Engineer: The target is the transcriptional regulator MraZ from Marinilabiliaceae, possibly just one domain of it: MVTFIGDFECKADAKGRIVLPAAFKKSVGQEEWRFVVRKDLFEKCLVLYPYAYWEEELVNLRQKLNPYKREHKQFLRDFFRASAEISLDGNGRFLIPRRLMDQVEANREVMLVGVDRYIELWSREVYLTMSDNPDVLAGQAEALLGNPKTD

The starting design is a 94-residue minibinder: SESDEQFIKIVLQFLMQKISDYADKLAGDENYEELKRLMKKLLKLSGKELIEAAKKAMELIEKLLKDHGIDDKAIKDALRILREVLEEEDKKNN

Folding the sequences together gives this model.
């Protein structure tokens, strides 16, 4: 079980790669180098999950979806397109597809925020604006507590 | 069943993710605010309460699409899937 704590200012390099903060890298160790990223349900941020957490959703989807129904296949296509698999390179850097970064108005300057089981990625500018508003912070806490239990 | 309930939550989370792509357009809409509140509560529900909350969420989403002229294929596909599973759960509970 991996836990992410702390918030870190990060800057993307010329190719858009971001170094995972040492604290987060330490939490995942050498064996968890893959993440899935998707947009948050409520906030203008991305959520990075260790790949193992996402696999549980895949098992459920495969059990419930009928591959012979066109609309079920279309849903799977749409579900996967809303996400991206990313990996850390040898220097602990990752690259998020531009389409996802654009959805949250993120470019060079970002905040990586540990939220227990996953990492949030925010545009630094958006994050700092929200940090000045207590109601927004309360909304973030409620969203985190709503995650389903996993074993 | 627990597996069906997990699936309903997965589809609803995807729907909410896609709806949030239109957050600027939906800003200030009372149904959007209600949908956000309902989704936060729904993720912790089970049984009949989950089914009823999911039906309400689907109704709110459909109304938001109509009121704001949103024509999004991914949202419509997911709504169809959600409706199918909710109808199956109604048969089991009746």
């Amino acid at each position: 079980m991996v836990t992410f704590i702390g918030d870190f200012e990060c800057k993307a390099d010329a190719k858009g790669r971001i170094v995972l903060p040492a604290a987060f890298k330490k939490s995942v160790g050498q064996e968890e180098w893959r993440f899935v990223v998707r947009k948050d349900l409520f906030e203008k941020c991305l959520v990075l999950y260790p790949y193992a957490y996402w696999e549980e959703e895949l098992v459920n989807l495969r059990q419930k979806l009928n591959p012979y129904k066109r609309e079920h296949k279309q849903f799977l296509r749409d579900f996967f397109r809303a996400s991206a698999e990313i990996s850390l390179d040898g220097n602990g850097r990752f690259l998020i597809p531009r389409r996802l970064m654009d959805q949250v108005e993120a470019n060079r300057e970002v905040m990586l925020v540990g939220v227990d089981r996953y990492i949030e990625l925010w545009s630094r500018e958006v994050y700092l604006t929200m940090s000045d508003n207590p109601d927004v912070l309360a909304g973030q806490a409620e969203a985190l507590l709503g995650n389903p239990k996993t074993d | 069943s627990e597996s069906d309930e997990q699936f309903i939550k997965i589809v609803l989370q995807f729907l909410m993710q896609k709806i949030s792509d239109y957050a600027d357009k939906l800003a200030g809409d009372e149904n959007y605010e209600e949908l956000k509140r309902l989704m936060k509560k729904l993720l912790k529900l089970s049984g009949k309460e989950l089914i009823e909350a999911a039906k309400k969420a689907m109704e709110l989403i459909e109304k938001l699409l109509k009121d704001h002229g949103i024509d999004d294929k991914a949202i419509k596909d997911a709504l169809r899937i959600l409706r199918e599973v909710l109808e199956e759960e109604d048969k089991k509970n009746n």

Where do they meet?

Analyst: Binder helices 1 and 4 cover a hydrophobic patch formed by the target's L61, L65, F75 and F79, with charged residues such as E57, K64, E71 and D78 around it. Helices 1 and 2 also meet a target loop carrying L41 and F42. All structures and effects on binding here come from computation, not from experiment.

Engineer: Take the binder substitutions K40R/D77T. K40, in helix 2, rests on the target's F42, and D77, in helix 4, sits near the target's D78.

Analyst: Predicted binding is much stronger, so both are carried forward. R40 stays on F42, while T77 packs against the target's Q74 and F75. Removing an acid from beside another acid probably relieves repulsion, though neither substitution is seen alone.

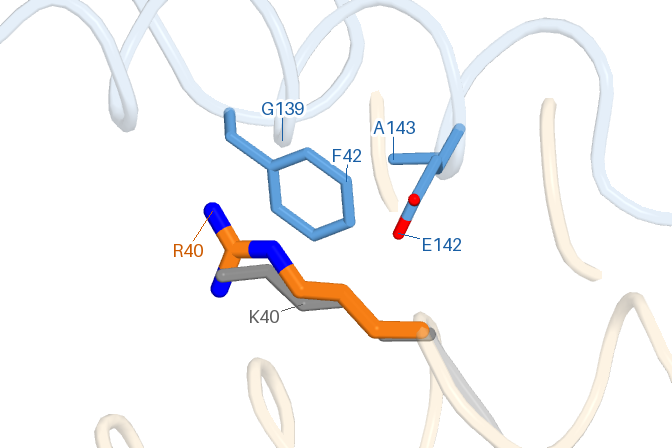
K40R near target F42, G139, E142 and A143, with the old side chain gray, the new one orange and target residues blue. Each close-up shows one of several predicted models, with close polar atoms joined by dashes; some don't hold up in repeat predictions, and the text doesn't count them.

Engineer: What about D4S/I81V on that design? D4, in helix 1, forms a salt bridge with the target's K64, and I81, in helix 4, lies against its H72 and F75.

Analyst: This variant has weaker predicted binding. S4 offers K64 a hydrogen bond instead, V81 reaches only F75, and binder S3 loses its backbone hydrogen bond to target N60. Either the missing charge or the shorter hydrophobic side chain could be responsible.

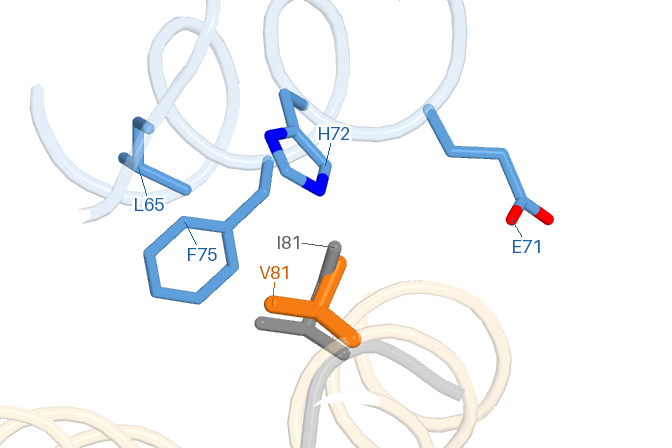
I81V with target L65, E71, H72 and F75.

Engineer: And L43Q/T77K? L43, in helix 2, only grazes the target's L41, while T77 contacts its Q74 and F75.

Analyst: Binding is predicted to be weaker. Q43 has no lasting contact. K77 touches the target's E71 and Q74 and forms a salt bridge with D78, but leaves F75. The new charge pair may not repay the lost packing, although Q43 could also contribute.

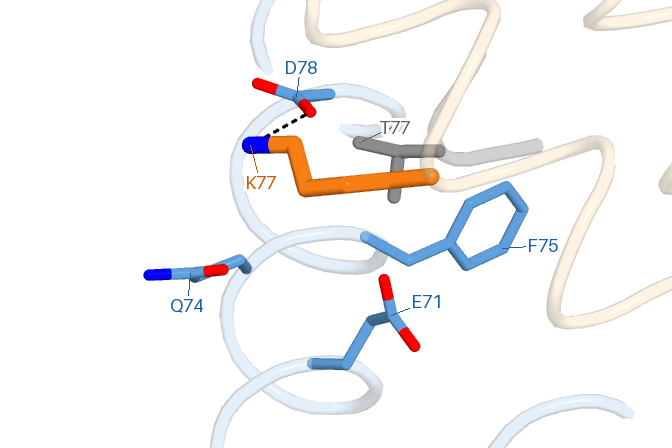
T77K with target E71, Q74, F75 and D78.

Engineer: D4M/R40Q changes the aspartate paired with target K64 and the arginine lying on target F42. How does it fare?

Analyst: It comes out weaker in predicted binding. M4 and Q40 touch the same partners, but the salt bridge is gone. Both variants that remove D4 fall behind, which suggests its charge is useful, though each carries another substitution.

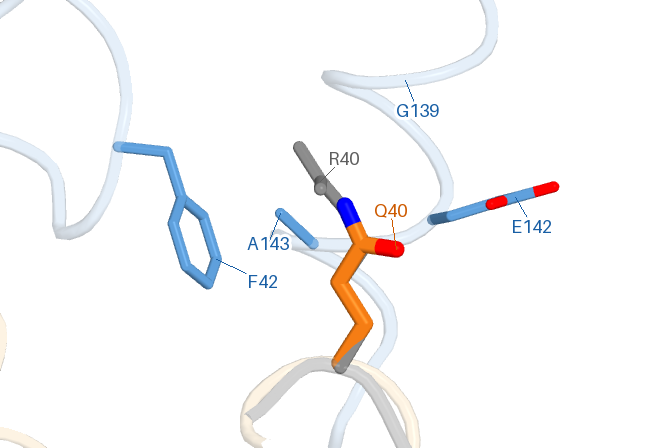
R40Q with target F42, G139, E142 and A143.

Engineer: What does Q13K do alone? Q13, in helix 1, leans on the target's L41.

Analyst: Predicted binding is stronger, and K13 joins the best design so far. Lysine keeps the L41 contact and adds a salt bridge to the target's E57. That pairing apparently outweighs having the target's positive R38 nearby.

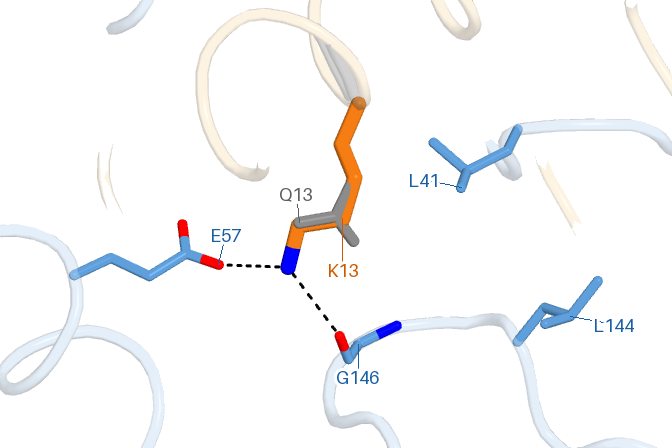
Q13K with target L41, E57, L144 and G146.

Engineer: Consider S20Y/L43I. S20, in helix 1, hydrogen bonds to the target's K39, and L43 brushes its L41.

Analyst: The prediction is for weaker binding. Y20 packs on K39 without the hydrogen bond, and I43 hardly reaches target F42. Binder M16 and K36 also come off F42, and K13 loses its bridge to E57. The bulky tyrosine may disturb the fit along this loop.

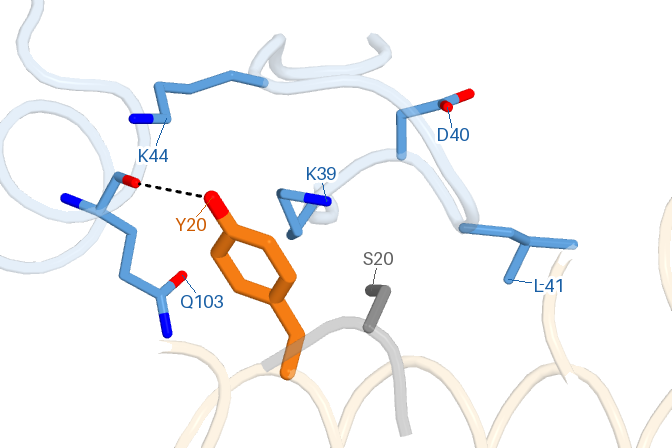
S20Y with target K39, D40, L41, K44 and Q103.

Engineer: How about F7L/K73E? F7, in helix 1, nestles among the target's L61, K64 and L65. K73, in helix 4, has no persistent contact in this design.

Analyst: The pair gives weaker predicted binding. L7 keeps K64 and L65 and makes a backbone hydrogen bond to target N60, but misses L61. Binder S3 and Q6 lose contacts with N60. Since E73 also makes no persistent contact, the smaller side chain at 7 is the likelier cause.

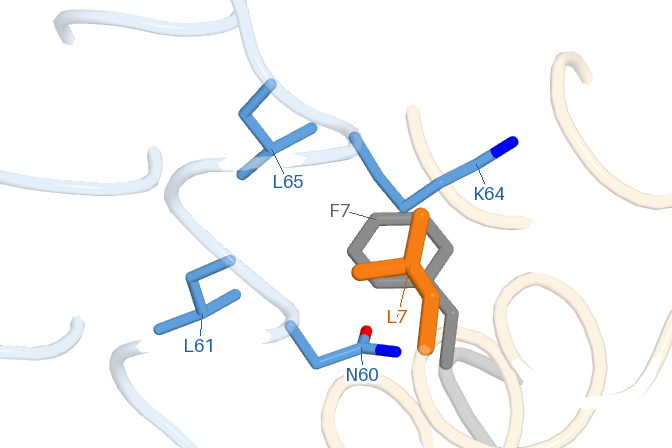
F7L with target N60, L61, K64 and L65.

Engineer: Then D21L/L65V. D21, in helix 1, lightly touches the target's K39 and Q103. The binder's own L65, in helix 3, has no stable contact with the target.

Analyst: With these, predicted binding is stronger, and both are kept. L21 packs against K39 and Q103, plausibly using the nonpolar stretches of their side chains. V65 stays out of the interface, so the contacts point to L21, though an effect through the binder's fold is possible.

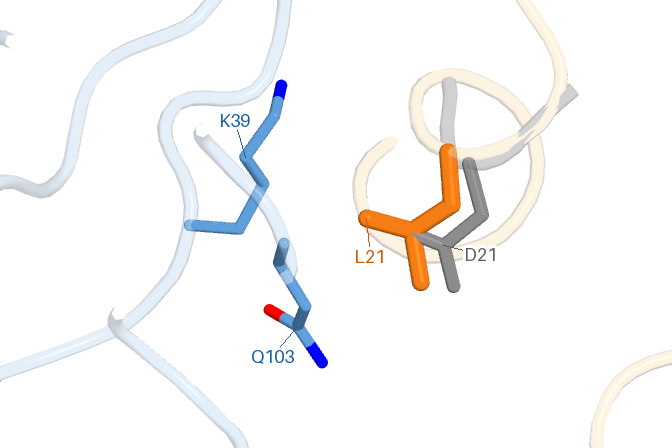
D21L with target K39 and Q103.

Engineer: What happens with S3P/L21N? S3, at the start of helix 1, has a backbone hydrogen bond to target N60, and L21 has the packing you just described.

Analyst: Predicted binding turns weaker. P3 preserves the hydrogen bond, while N21 makes only glancing contact with K39 and Q103. That fits a preference for leucine over small polar residues at 21, although the proline may have its own cost.

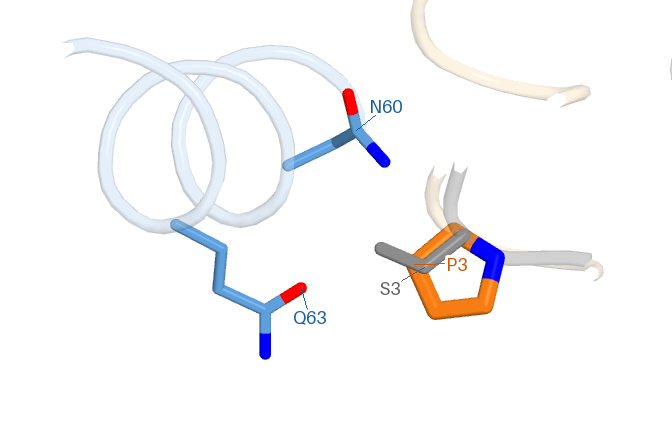
S3P with target N60 and Q63, the old binder overlaid on the new pose.

Engineer: And F7M by itself, replacing the ring that sits against target L61, K64 and L65?

Analyst: Weaker binding is predicted. M7 touches the same residues, yet binder S3 loses its backbone hydrogen bond to target N60. As with leucine, the start of the helix loses some grip, so the rigid ring probably fills this spot better than either aliphatic chain.

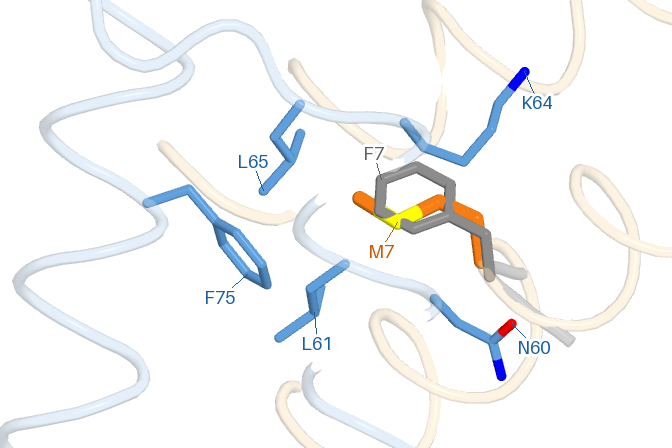
F7M with target N60, L61, K64, L65 and F75.

Engineer: Now S20Q/A78D. S20 hydrogen bonds to the target's K39 and the backbone of its D40. Binder A78, in helix 4, rests against target F75.

Analyst: Here predicted binding is far weaker. The binder's new D78 lies against F75 and close to the target's own D78, probably both burying a charge and creating repulsion. Q20 bonds to the backbone of target L41 instead, and several helix 1 contacts rearrange, so the damage may be shared.

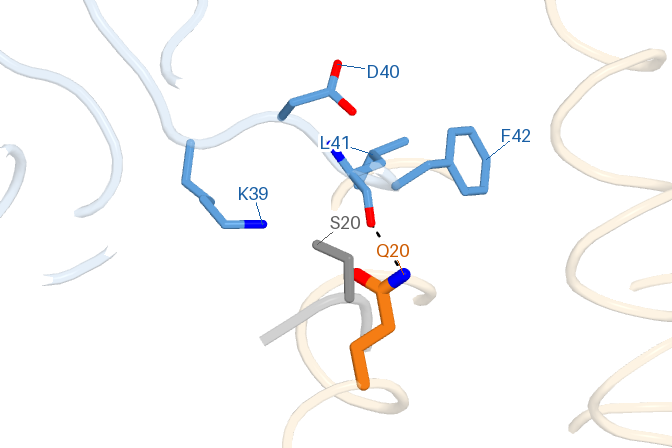
S20Q with target K39, D40, L41 and F42.

Engineer: What of K13R/M39P? K13 touches target L41 and pairs with E57, near R38. M39, in helix 2, packs against target F42.

Analyst: That makes predicted binding much weaker. R13 loses the salt bridge but remains near R38. P39 touches L41 and F42, and binder S20 and Y32 gain contact with F42 as R40 loses it. Proline lacks the backbone NH a helix needs, so distortion may compound the lost charge pair.

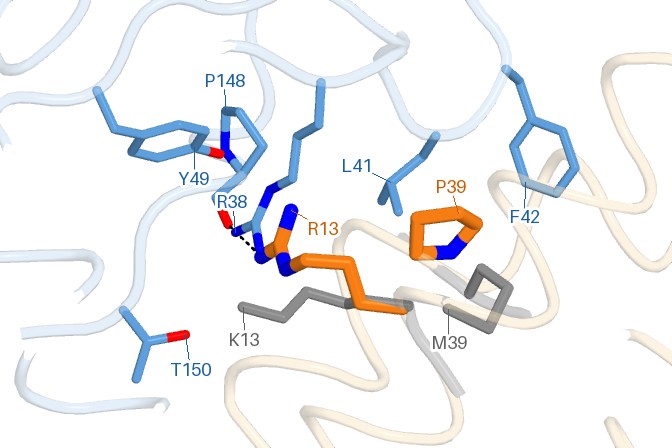
K13R/M39P with target R38, L41, F42, Y49, P148 and T150, the old binder overlaid on the new pose.

Engineer: R80, in helix 4, packs against the target's E71 and forms a salt bridge with it. What does R80A do?

Analyst: Predicted binding is about the same. A80 scarcely reaches E71, so the bridge seems dispensable, perhaps because water competes for charges at the edge of an interface.

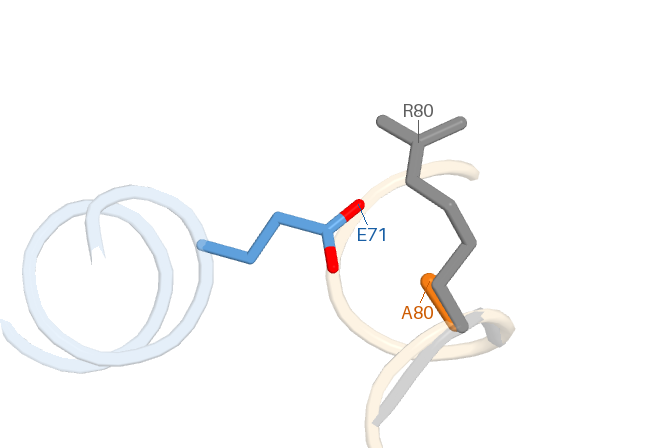
R80A with target E71, the old binder overlaid on the new pose.

Engineer: How about Q6L/L43D? Q6, in helix 1, packs on and hydrogen bonds to target N60, while L43 just skims target L41.

Analyst: There is little change in predicted binding, and neither is adopted. L6 trades the hydrogen bond for packing on target E56 and N60, and D43 has no lasting contact. Binder K13 also loses its bridge to E57. New packing might offset the losses, but the contacts don't settle it.

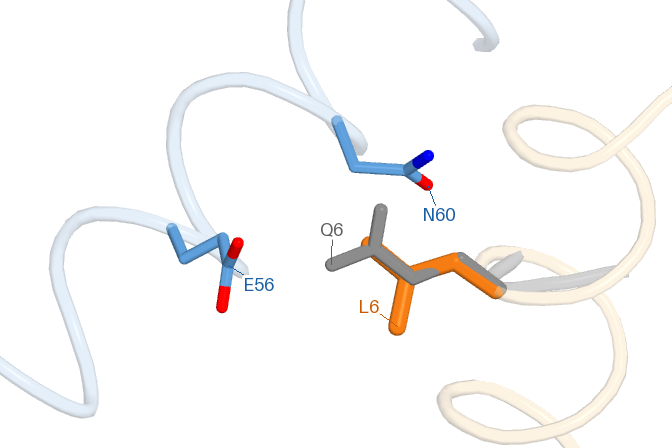
Q6L with target E56 and N60, the old binder overlaid on the new pose.

Engineer: And V11T, where the helix 1 valine touches target F75?

Analyst: Predicted binding holds roughly level, so valine stays. Threonine is similar in size and branching and still meets F75, which suggests that shape is enough to maintain this contact.

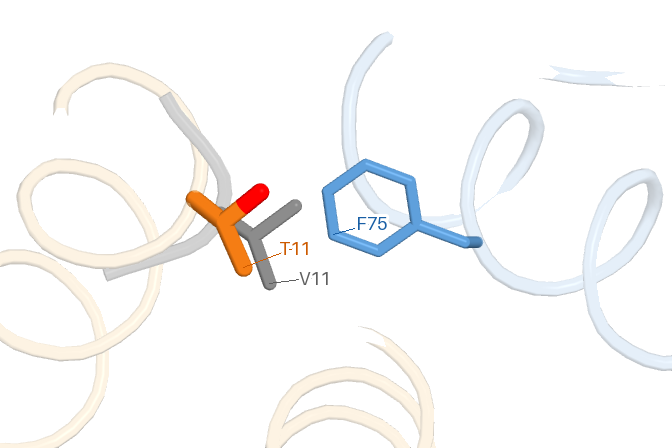
V11T with target F75.

Engineer: Take M39Q/R80E. M39 lies on target F42, and R80 pairs with target E71.

Analyst: The result is far weaker predicted binding. E80 puts a negative charge beside E71, Q39 brings a polar amide against target L41 and F42, and binder Q17 loses a hydrogen bond to the backbone of target A82. Since alanine is tolerated at 80, repulsion or the polar residue at 39 is a likelier cause than the missing bridge.

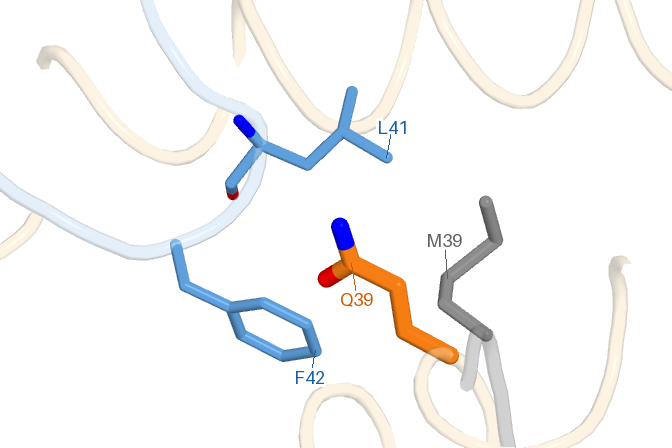
M39Q with target L41 and F42.

Engineer: Which design comes out best overall?

Analyst: The one carrying Q13K/D21L/K40R/L65V/D77T, with much stronger predicted binding than the start and a confidently modelled interface: SESDEQFIKIVLKFLMQKISLYADKLAGDENYEELKRLMRKLLKLSGKELIEAAKKAMELIEKLVKDHGIDDKAIKTALRILREVLEEEDKKNN

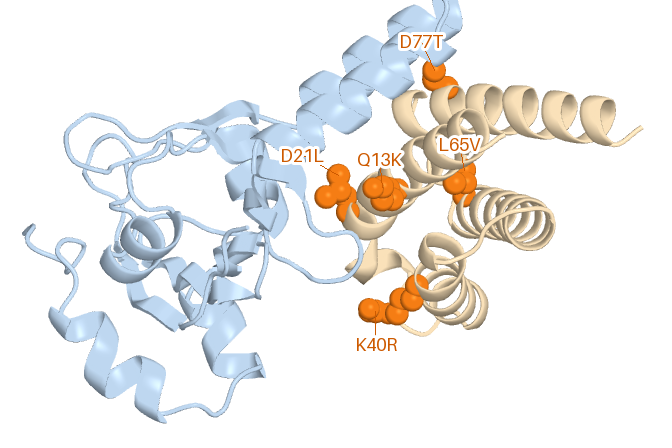
The whole final complex, with the target pale blue, the binder pale orange and side chains that differ from the start as orange spheres.

Engineer: So what does this target want from a binder?

Analyst: The predictions favor a hydrophobic center: phenylalanine at binder position 7 against target L61, K64 and L65, with A78 and I81 on target F75. Valine or threonine serves at 11. Binder I10 and F14 also cover this patch, though neither is varied.

Around that center, they favor lysine at 13 near target E57, and probably aspartate at 4 for K64, leucine at 21 for K39 and Q103, and neutral threonine at 77. Along the target's L41 and F42 loop, the best design keeps a small serine at 20, with methionine at 39 and arginine at 40. Much of this rests on paired substitutions.

They argue against acids at binder 77, 78 or 80, facing the target's E71 and D78, against larger residues at 20, and against proline or glutamine at 39. A salt bridge alone guarantees nothing: the one at 80 can go with little predicted effect, and the variant that gains one at 77 falls behind.